The nanobody covered a surface with two parts: an exposed strand whose backbone was available for pairing, and a neighbouring, largely hydrophobic helical face with polar and charged residues at its rim. That surface belonged to a predicted transcriptional regulator from Clostridium kluyveri.

Target sequence: MNGLNLKIERIKKGLSQKQLASMLGVTNQTISDYERCKISPSLSNMEKICKILNINPRKLFFNNDEKEGDKVLEIIIPEDNKKLDRQIKALEYAIQHNTNEKDKCIHKKAYDRLVEERKNRLAKEDSDND

Starting nanobody: QVQLVESGGGLVQAEGSLRLSCLVSGDGVTLDDIGWYRQAPGKQREFVARILLDVIKEYADSVRGRFTISKDNSKKTLYLQMGSLQPEDTAVYYCRLEQGGDYWGQGTQVTVSS

A model of the two together, with the target as the first chain:
Amino acid sequence: MNGLNLKIERIKKGLSQKQLASMLGVTNQTISDYERCKISPSLSNMEKICKILNINPRKLFFNNDEKEGDKVLEIIIPEDNKKLDRQIKALEYAIQHNTNEKDKCIHKKAYDRLVEERKNRLAKEDSDND
Amino acid sequence: QVQLVESGGGLVQAEGSLRLSCLVSGDGVTLDDIGWYRQAPGKQREFVARILLDVIKEYADSVRGRFTISKDNSKKTLYLQMGSLQPEDTAVYYCRLEQGGDYWGQGTQVTVSS
């Protein structure tokens, strides 16, 4: 989930962080942490957020075709599993040690995308090896 | 000690193509946060594209689908493939590396005639 997109859509609805938190059953700090990409909402909370904001979940996700302000983001997923594993580790390191807040959401989004792809490949490998 | 040298600029007709290169030299250089900016006469320097950690490419919306950024880590070279060029793409194009500070090249002129 892109925390900046959540903030934009919340503001479009005229909701404060407190108001959205109340509607979701979480704290103001939890909404703030979502928008700063410190934590990701559960699937259940993501669905509630989209219903509250009356938006397609696509608006909260960052993808290769999605426009974000005046920039477009592309995430490159290597075909080689060893390279994919190295890139996941590099992103973990960057997230932990990077003080640049604007890049933190971008790094976290890329990390989540690569980890999900690696999980899918592992599941396929187990099936093929059976 | 770190140096960035751009090349590949020139004069091209509208709808044409150019490929820019940026050769990075210096000991201990990694191309983990490297990109292109441009500056037209009388305007502020603006972001064009960058690569982060070999996994993230960012583009200005104005060049989406027309420009492709890439790099070759072994050659320490960053590339910008520019297609469907328009007169508004006319600018000096600069290479930028962020590694313990900002490093900039001298720039290369791209001129697109109508």

All structures here were computed, and every verdict on binding came from a prediction rather than a measurement. Numbering runs sequentially along each chain, without an antibody scheme.

CDR2 made most of the starting interface. The backbones of its V55, K57 and Y59 hydrogen-bonded to target I76, E74 and V72, respectively. Its L53, V55 and I56 lay against the helices, and its R50 formed a salt bridge with target D103. Each nanobody variant was compared with its parent, the best design so far, and its mutations were kept only if it ranked better.

## Variant 1: I56->F + Y59->F

I56 sat among target L73, I106, H107 and A110, while the Y59 backbone bonded to target V72. The variant ranked far worse, and no reliable complex emerged. Removing the tyrosine hydroxyl should spare a backbone bond, so crowding at 56 seemed the likelier cause, though neither mutation was tested alone.

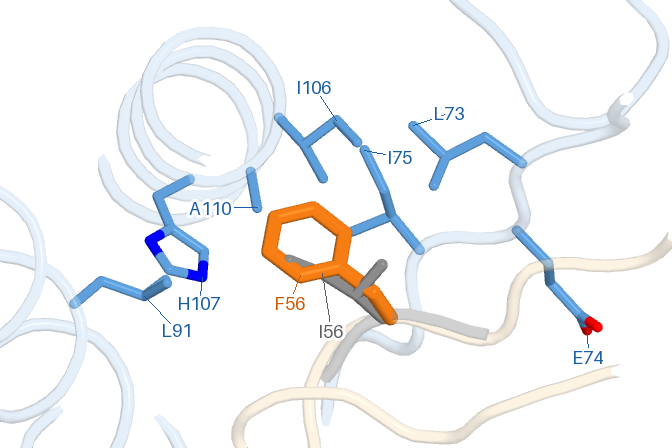
I56->F overlaid on the parent's pose, with the old side chain gray, the new one orange and target residues, including L73, I106, H107 and A110, blue. Here and below, any dashes link polar atoms that lie close in one sampled model; some don't hold up in repeat predictions, and the text doesn't count them.

## Variant 2: K57->W + E58->F

K57 paired with the backbone of target E74 and rested against E74 and I76; E58 touched target L73. Together the mutations were predicted to weaken binding greatly. The nanobody could not be placed with confidence, perhaps because two aromatic rings were too bulky beside the strand.

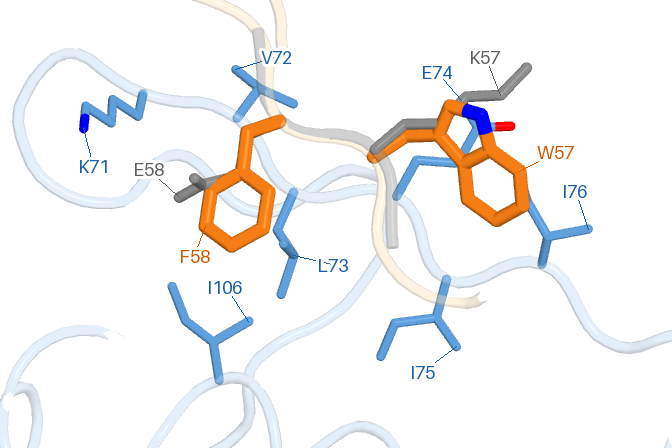
K57->W + E58->F overlaid on the parent's pose, beside target K71 to I76 and I106.

## Variant 3: I34->V + E58->L

I34, in CDR1, had no lasting target contact, and E58 lay against target L73. This variant ranked better and became the parent. L58 reached both L73 and I106 of the target, while V34 stayed out of contact. Nanobody L53 also gained a contact with target A90, and D54 with target Q87. Leucine probably suited its hydrophobic neighbours better than a carboxylate did, although V34 may have helped indirectly.

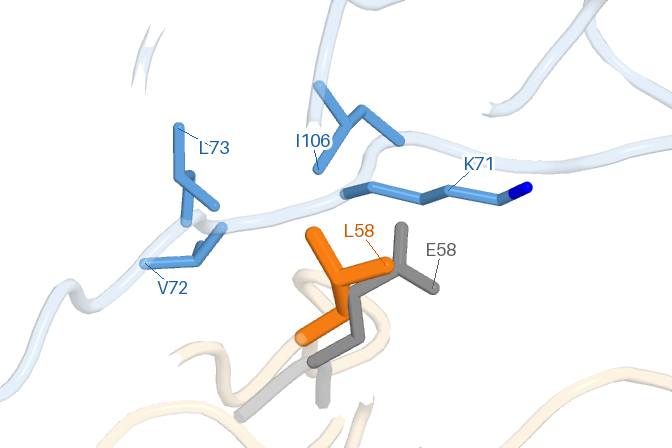
E58->L with target K71, V72, L73 and I106.

## Variant 4: L53->G + K57->P

L53 touched target A90 and L91, and K57 was backbone-paired with target E74. The pair ranked far worse, leaving no dependable pose. Proline has no amide hydrogen and fits poorly in paired strands, which could explain the loss, but the glycine's share was not separated out.

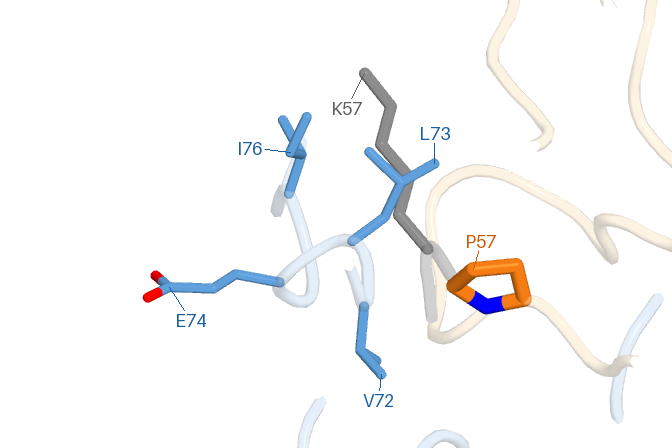
K57->P with target V72, L73, E74 and I76.

## Variant 5: G28->N + L58->E

G28, in CDR1, made no consistent contact, whereas L58 bridged target L73 and I106. Predicted binding weakened. The restored glutamate lay against target K71 instead, suggesting that a nearby lysine did not compensate for the lost hydrophobic packing.

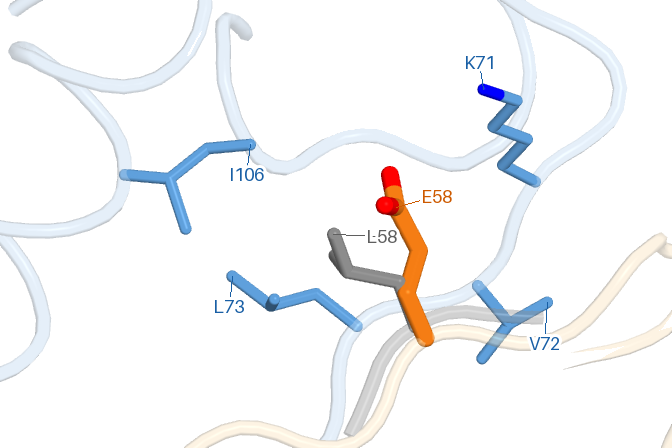
L58->E with target K71, V72, L73 and I106.

## Variant 6: D54->E

D54 rested against target Q87 and hydrogen-bonded to it through both backbone and side chain. The mutation was predicted to strengthen binding and was carried forward. E54 kept the packing and backbone bond but lost the side-chain bond, and nanobody V55 gained packing against target I76. The longer side chain may have let the loop settle more snugly.

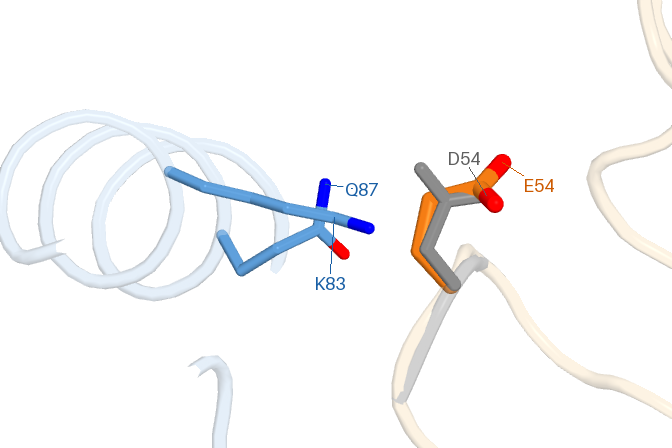
D54->E with target K83 and Q87.

## Variant 7: G28->N

G28 had no regular partner on the target. The ranking was essentially unchanged, so the parent stayed. N28 found no partner either, and its neutrality pointed to L58->E as the cause of the loss in variant 5.

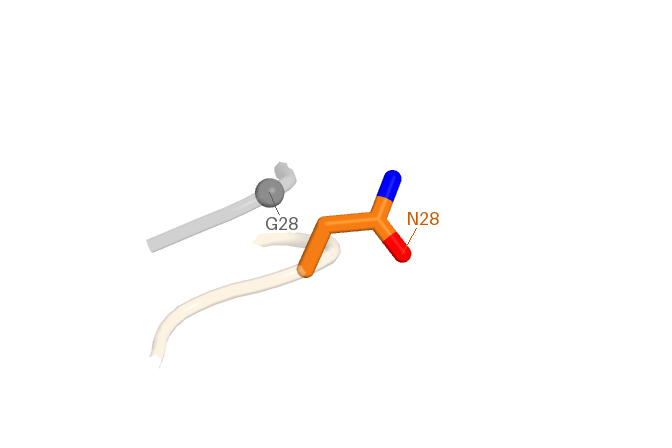
G28->N, with no target residue near enough to draw.

## Variant 8: L53->Q + I56->Y

L53 lay on target A90 and L91, and I56 on target I106, H107 and A110. This combination ranked far worse and gave no trustworthy pose. As in variant 1, a ring at 56 may have overfilled the space, though the polar glutamine could also have contributed.

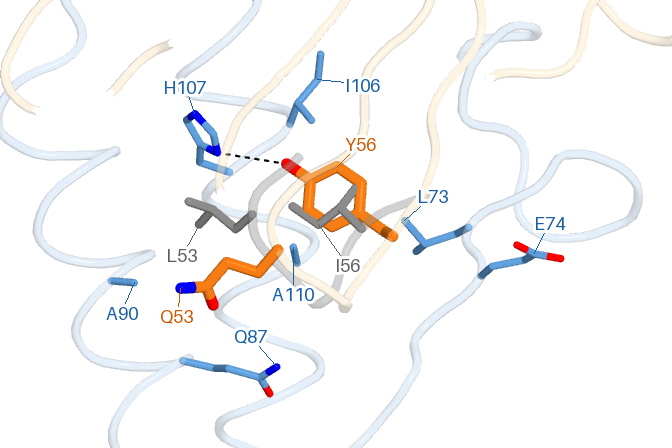
L53->Q + I56->Y with target residues including Q87, A90, I106, H107 and A110.

## Variant 9: L58->F

L58 nestled against target L73 and I106. This single mutation was predicted to weaken binding sharply, and the complex could no longer be modelled reliably. Hydrophobicity alone was apparently insufficient: the site seemed to accept leucine but not a larger, rigid ring. The same mutation could have accounted for variant 2.

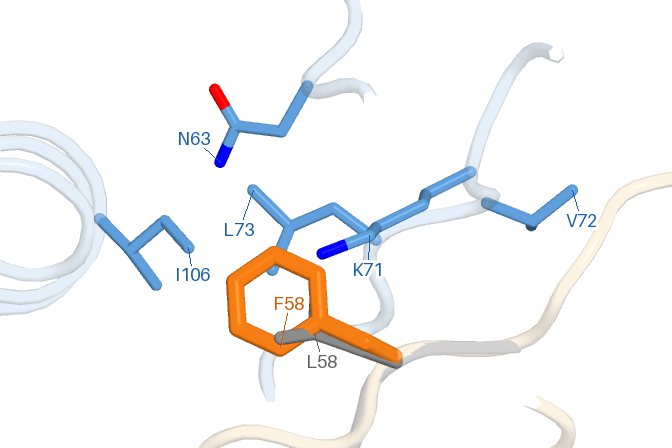
L58->F overlaid on the parent's pose, near target K71, V72, L73 and I106.

## Variant 10: V55->T + L58->T

V55 touched target I76, P78, Q87 and L114, and L58 touched target L73 and I106. The variant ranked far worse. T55 kept the backbone bond to target I76 but packed against L91 and L114, while T58 only grazed target V72 and L73. Nanobody L53 also lost target A90. Hydroxyl groups probably suited these hydrophobic sites poorly, and threonine seemed too short at 58.

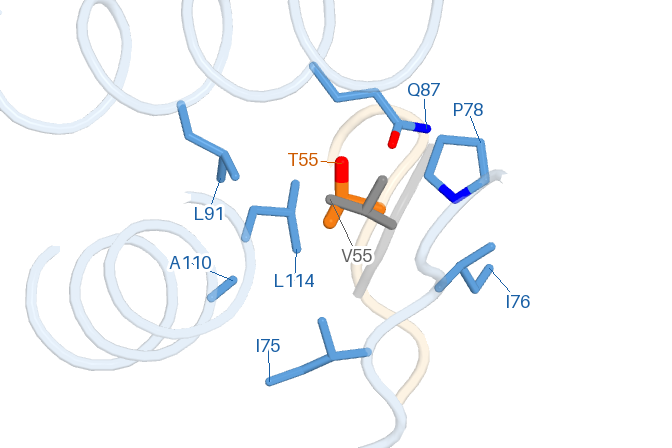
V55->T with target residues including I76, P78, Q87, L91 and L114.

## Variant 11: L52->I + I56->Y

L52 only brushed target D103, I106 and H107, whereas I56 was seated against target I106, H107 and A110. Predicted binding fell steeply, with no convincing placement of the nanobody. Another loss with an aromatic at 56 supported the crowding explanation, again without isolating it.

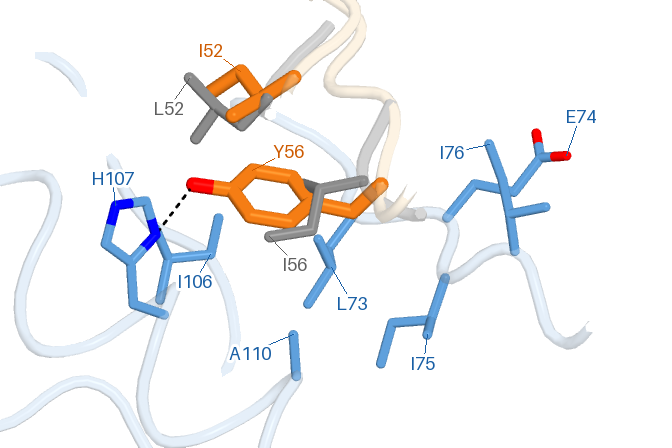
L52->I + I56->Y with target L73 to I76, I106, H107 and A110.

## Variant 12: L53->V + E54->I

L53 contacted target A90 and L91; E54 lay against target Q87 and made a backbone hydrogen bond to it. The result ranked far worse than the parent. V53 merely skimmed target L91 and H107, and I54 touched Q87 without the bond. New contacts, from nanobody L52 to target I106 and from Y59 to target E74, suggested that adjacent beta-branched residues had shifted the loop unfavorably.

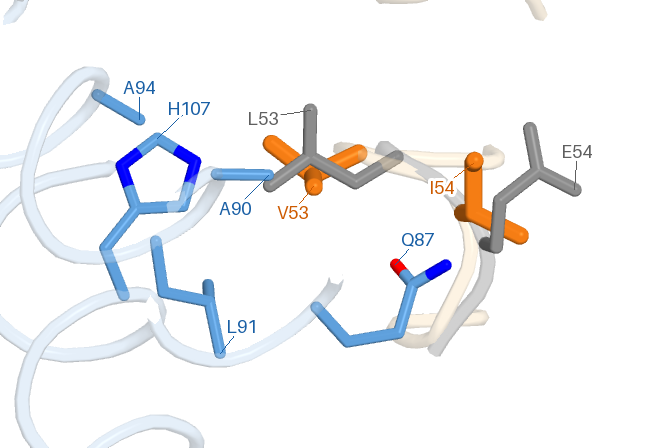
L53->V + E54->I with target Q87, A90, L91, A94 and H107.

## Variant 13: V55->M + Y59->E

V55 sat among target I76, P78, Q87 and L114, and Y59 paired with target V72. These mutations were predicted to weaken binding greatly. Both positions kept their backbone bonds, but M55 traded packing on target I76 and P78 for L91, and nanobody E54 lost its bond to target Q87. Methionine may have displaced the loop, although exchanging a ring for a charge at 59 could also have mattered.

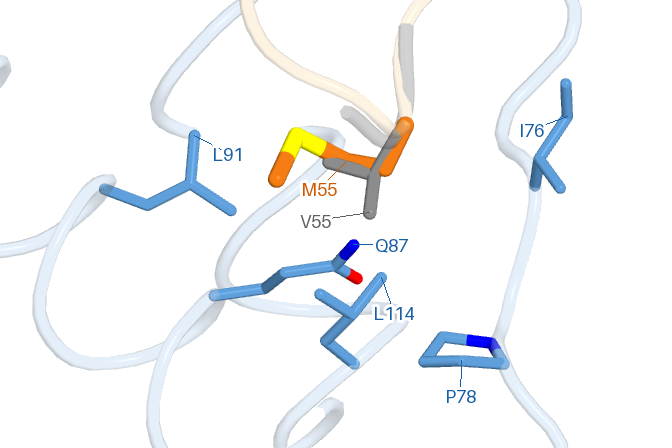
V55->M with target I76, P78, Q87, L91 and L114.

## Variant 14: E98->D

E98, in CDR3, made no persistent target contact. The variant ranked about level with the parent and was not kept. D98 also stayed off the interface, where shortening an acidic side chain presumably mattered little.

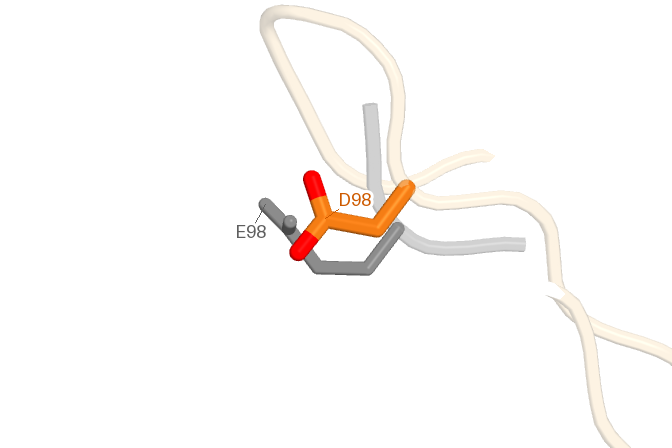
E98->D, with no target residue near enough to draw.

## Variant 15: L53->G + Q99->P

L53 leaned on target A90 and L91, while Q99, in CDR3, had no stable contact. The variant ranked better, and both mutations were kept. Neither new residue engaged the target steadily, and nanobody E54 lost its backbone bond to target Q87, so the contacts did not explain the gain. Tolerance of glycine here did make K57->P the likelier culprit in variant 4.

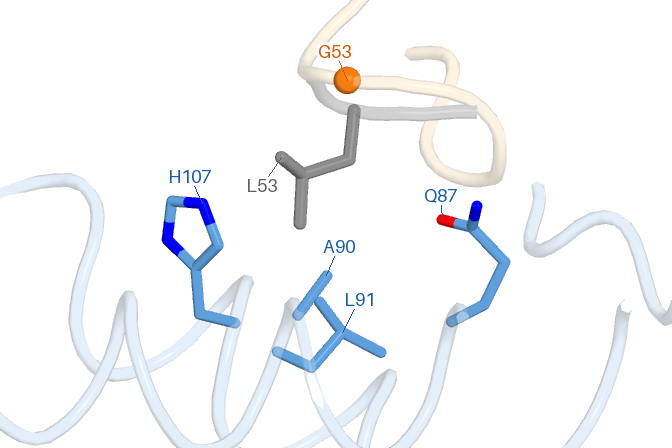
L53->G with target Q87, A90, L91 and H107.

## Variant 16: V55->Q + I56->H

V55 met target I76, P78, Q87 and L114, and I56 met target I106, H107 and A110. Binding was predicted to be far weaker, and no credible pose remained. Larger, polar side chains probably fitted badly in these mostly hydrophobic sites and were costly to bury.

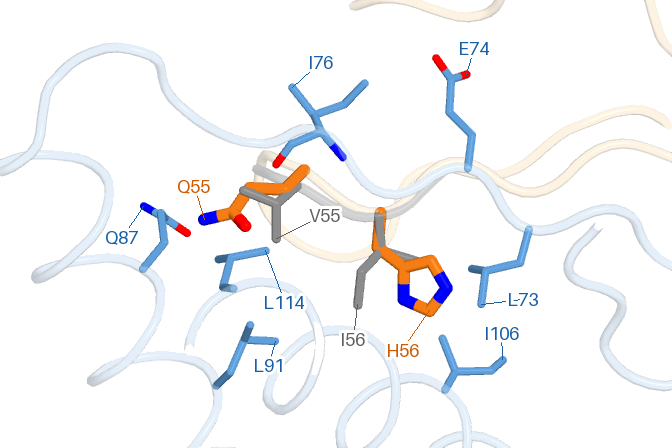
V55->Q + I56->H overlaid on the parent's pose, near target L73, I76, Q87, L91, I106 and L114.

## Variant 17: R50->L

R50 formed a salt bridge with target D103, close to the like charge of target K102. The leucine variant ranked far worse, and its position on the target was uncertain. The salt bridge, which leucine cannot make, probably outweighed any repulsion from K102.

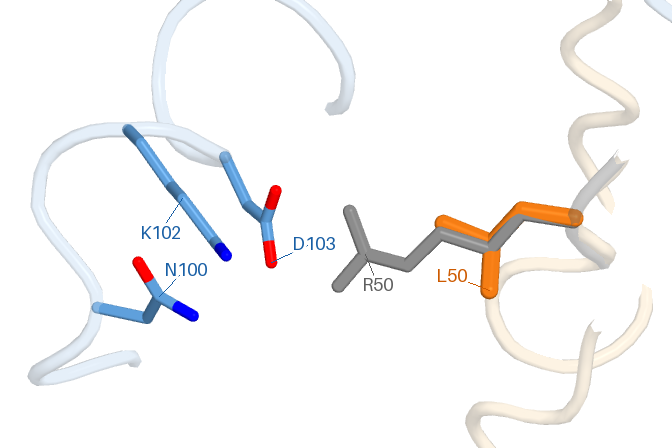
R50->L overlaid on the parent's pose, near target N100, K102 and D103.

## The resulting design

Variant 15 was the best overall, carrying I34->V + L53->G + D54->E + E58->L + Q99->P. It ranked far better than the starting nanobody, with moderate confidence in its predicted interface.

Final nanobody: QVQLVESGGGLVQAEGSLRLSCLVSGDGVTLDDVGWYRQAPGKQREFVARILGEVIKLYADSVRGRFTISKDNSKKTLYLQMGSLQPEDTAVYYCRLEPGGDYWGQGTQVTVSS

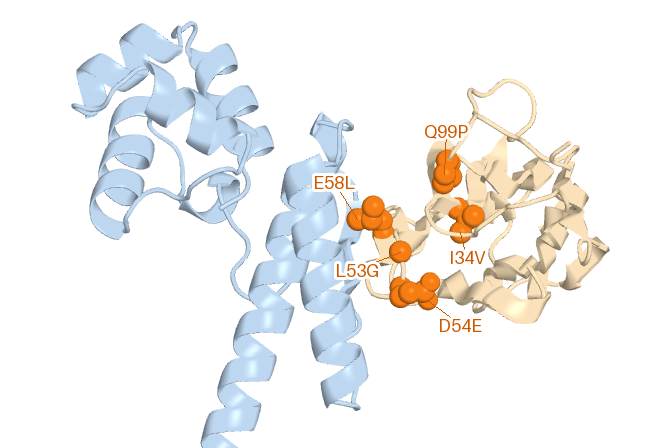
The final complex, with the target pale blue, the nanobody pale orange and side chains that differ from the start as orange spheres.

The predictions favored a CDR2 whose backbone at 55, 57 and 59 paired with target I76, E74 and V72, supported by closely fitting aliphatic side chains. These were valine at 55 against target I76, P78 and L114, isoleucine at 56 against target I106, H107 and A110, and leucine at 58 against target L73 and I106. At the rim, they favored arginine at 50 opposite target D103, and glutamate over aspartate at 54 beside target Q87. Nanobody position 53 needed no side chain, at least alongside P99, and the mutations tried at 28 and 98 made little difference.

The clearest things to avoid were losing the arginine at 50 and placing phenylalanine or glutamate at 58. On evidence from paired mutations only, the predictions also disfavored rings at 56, polar or longer side chains at 55, threonine at 58, and proline at 57 in the paired strand.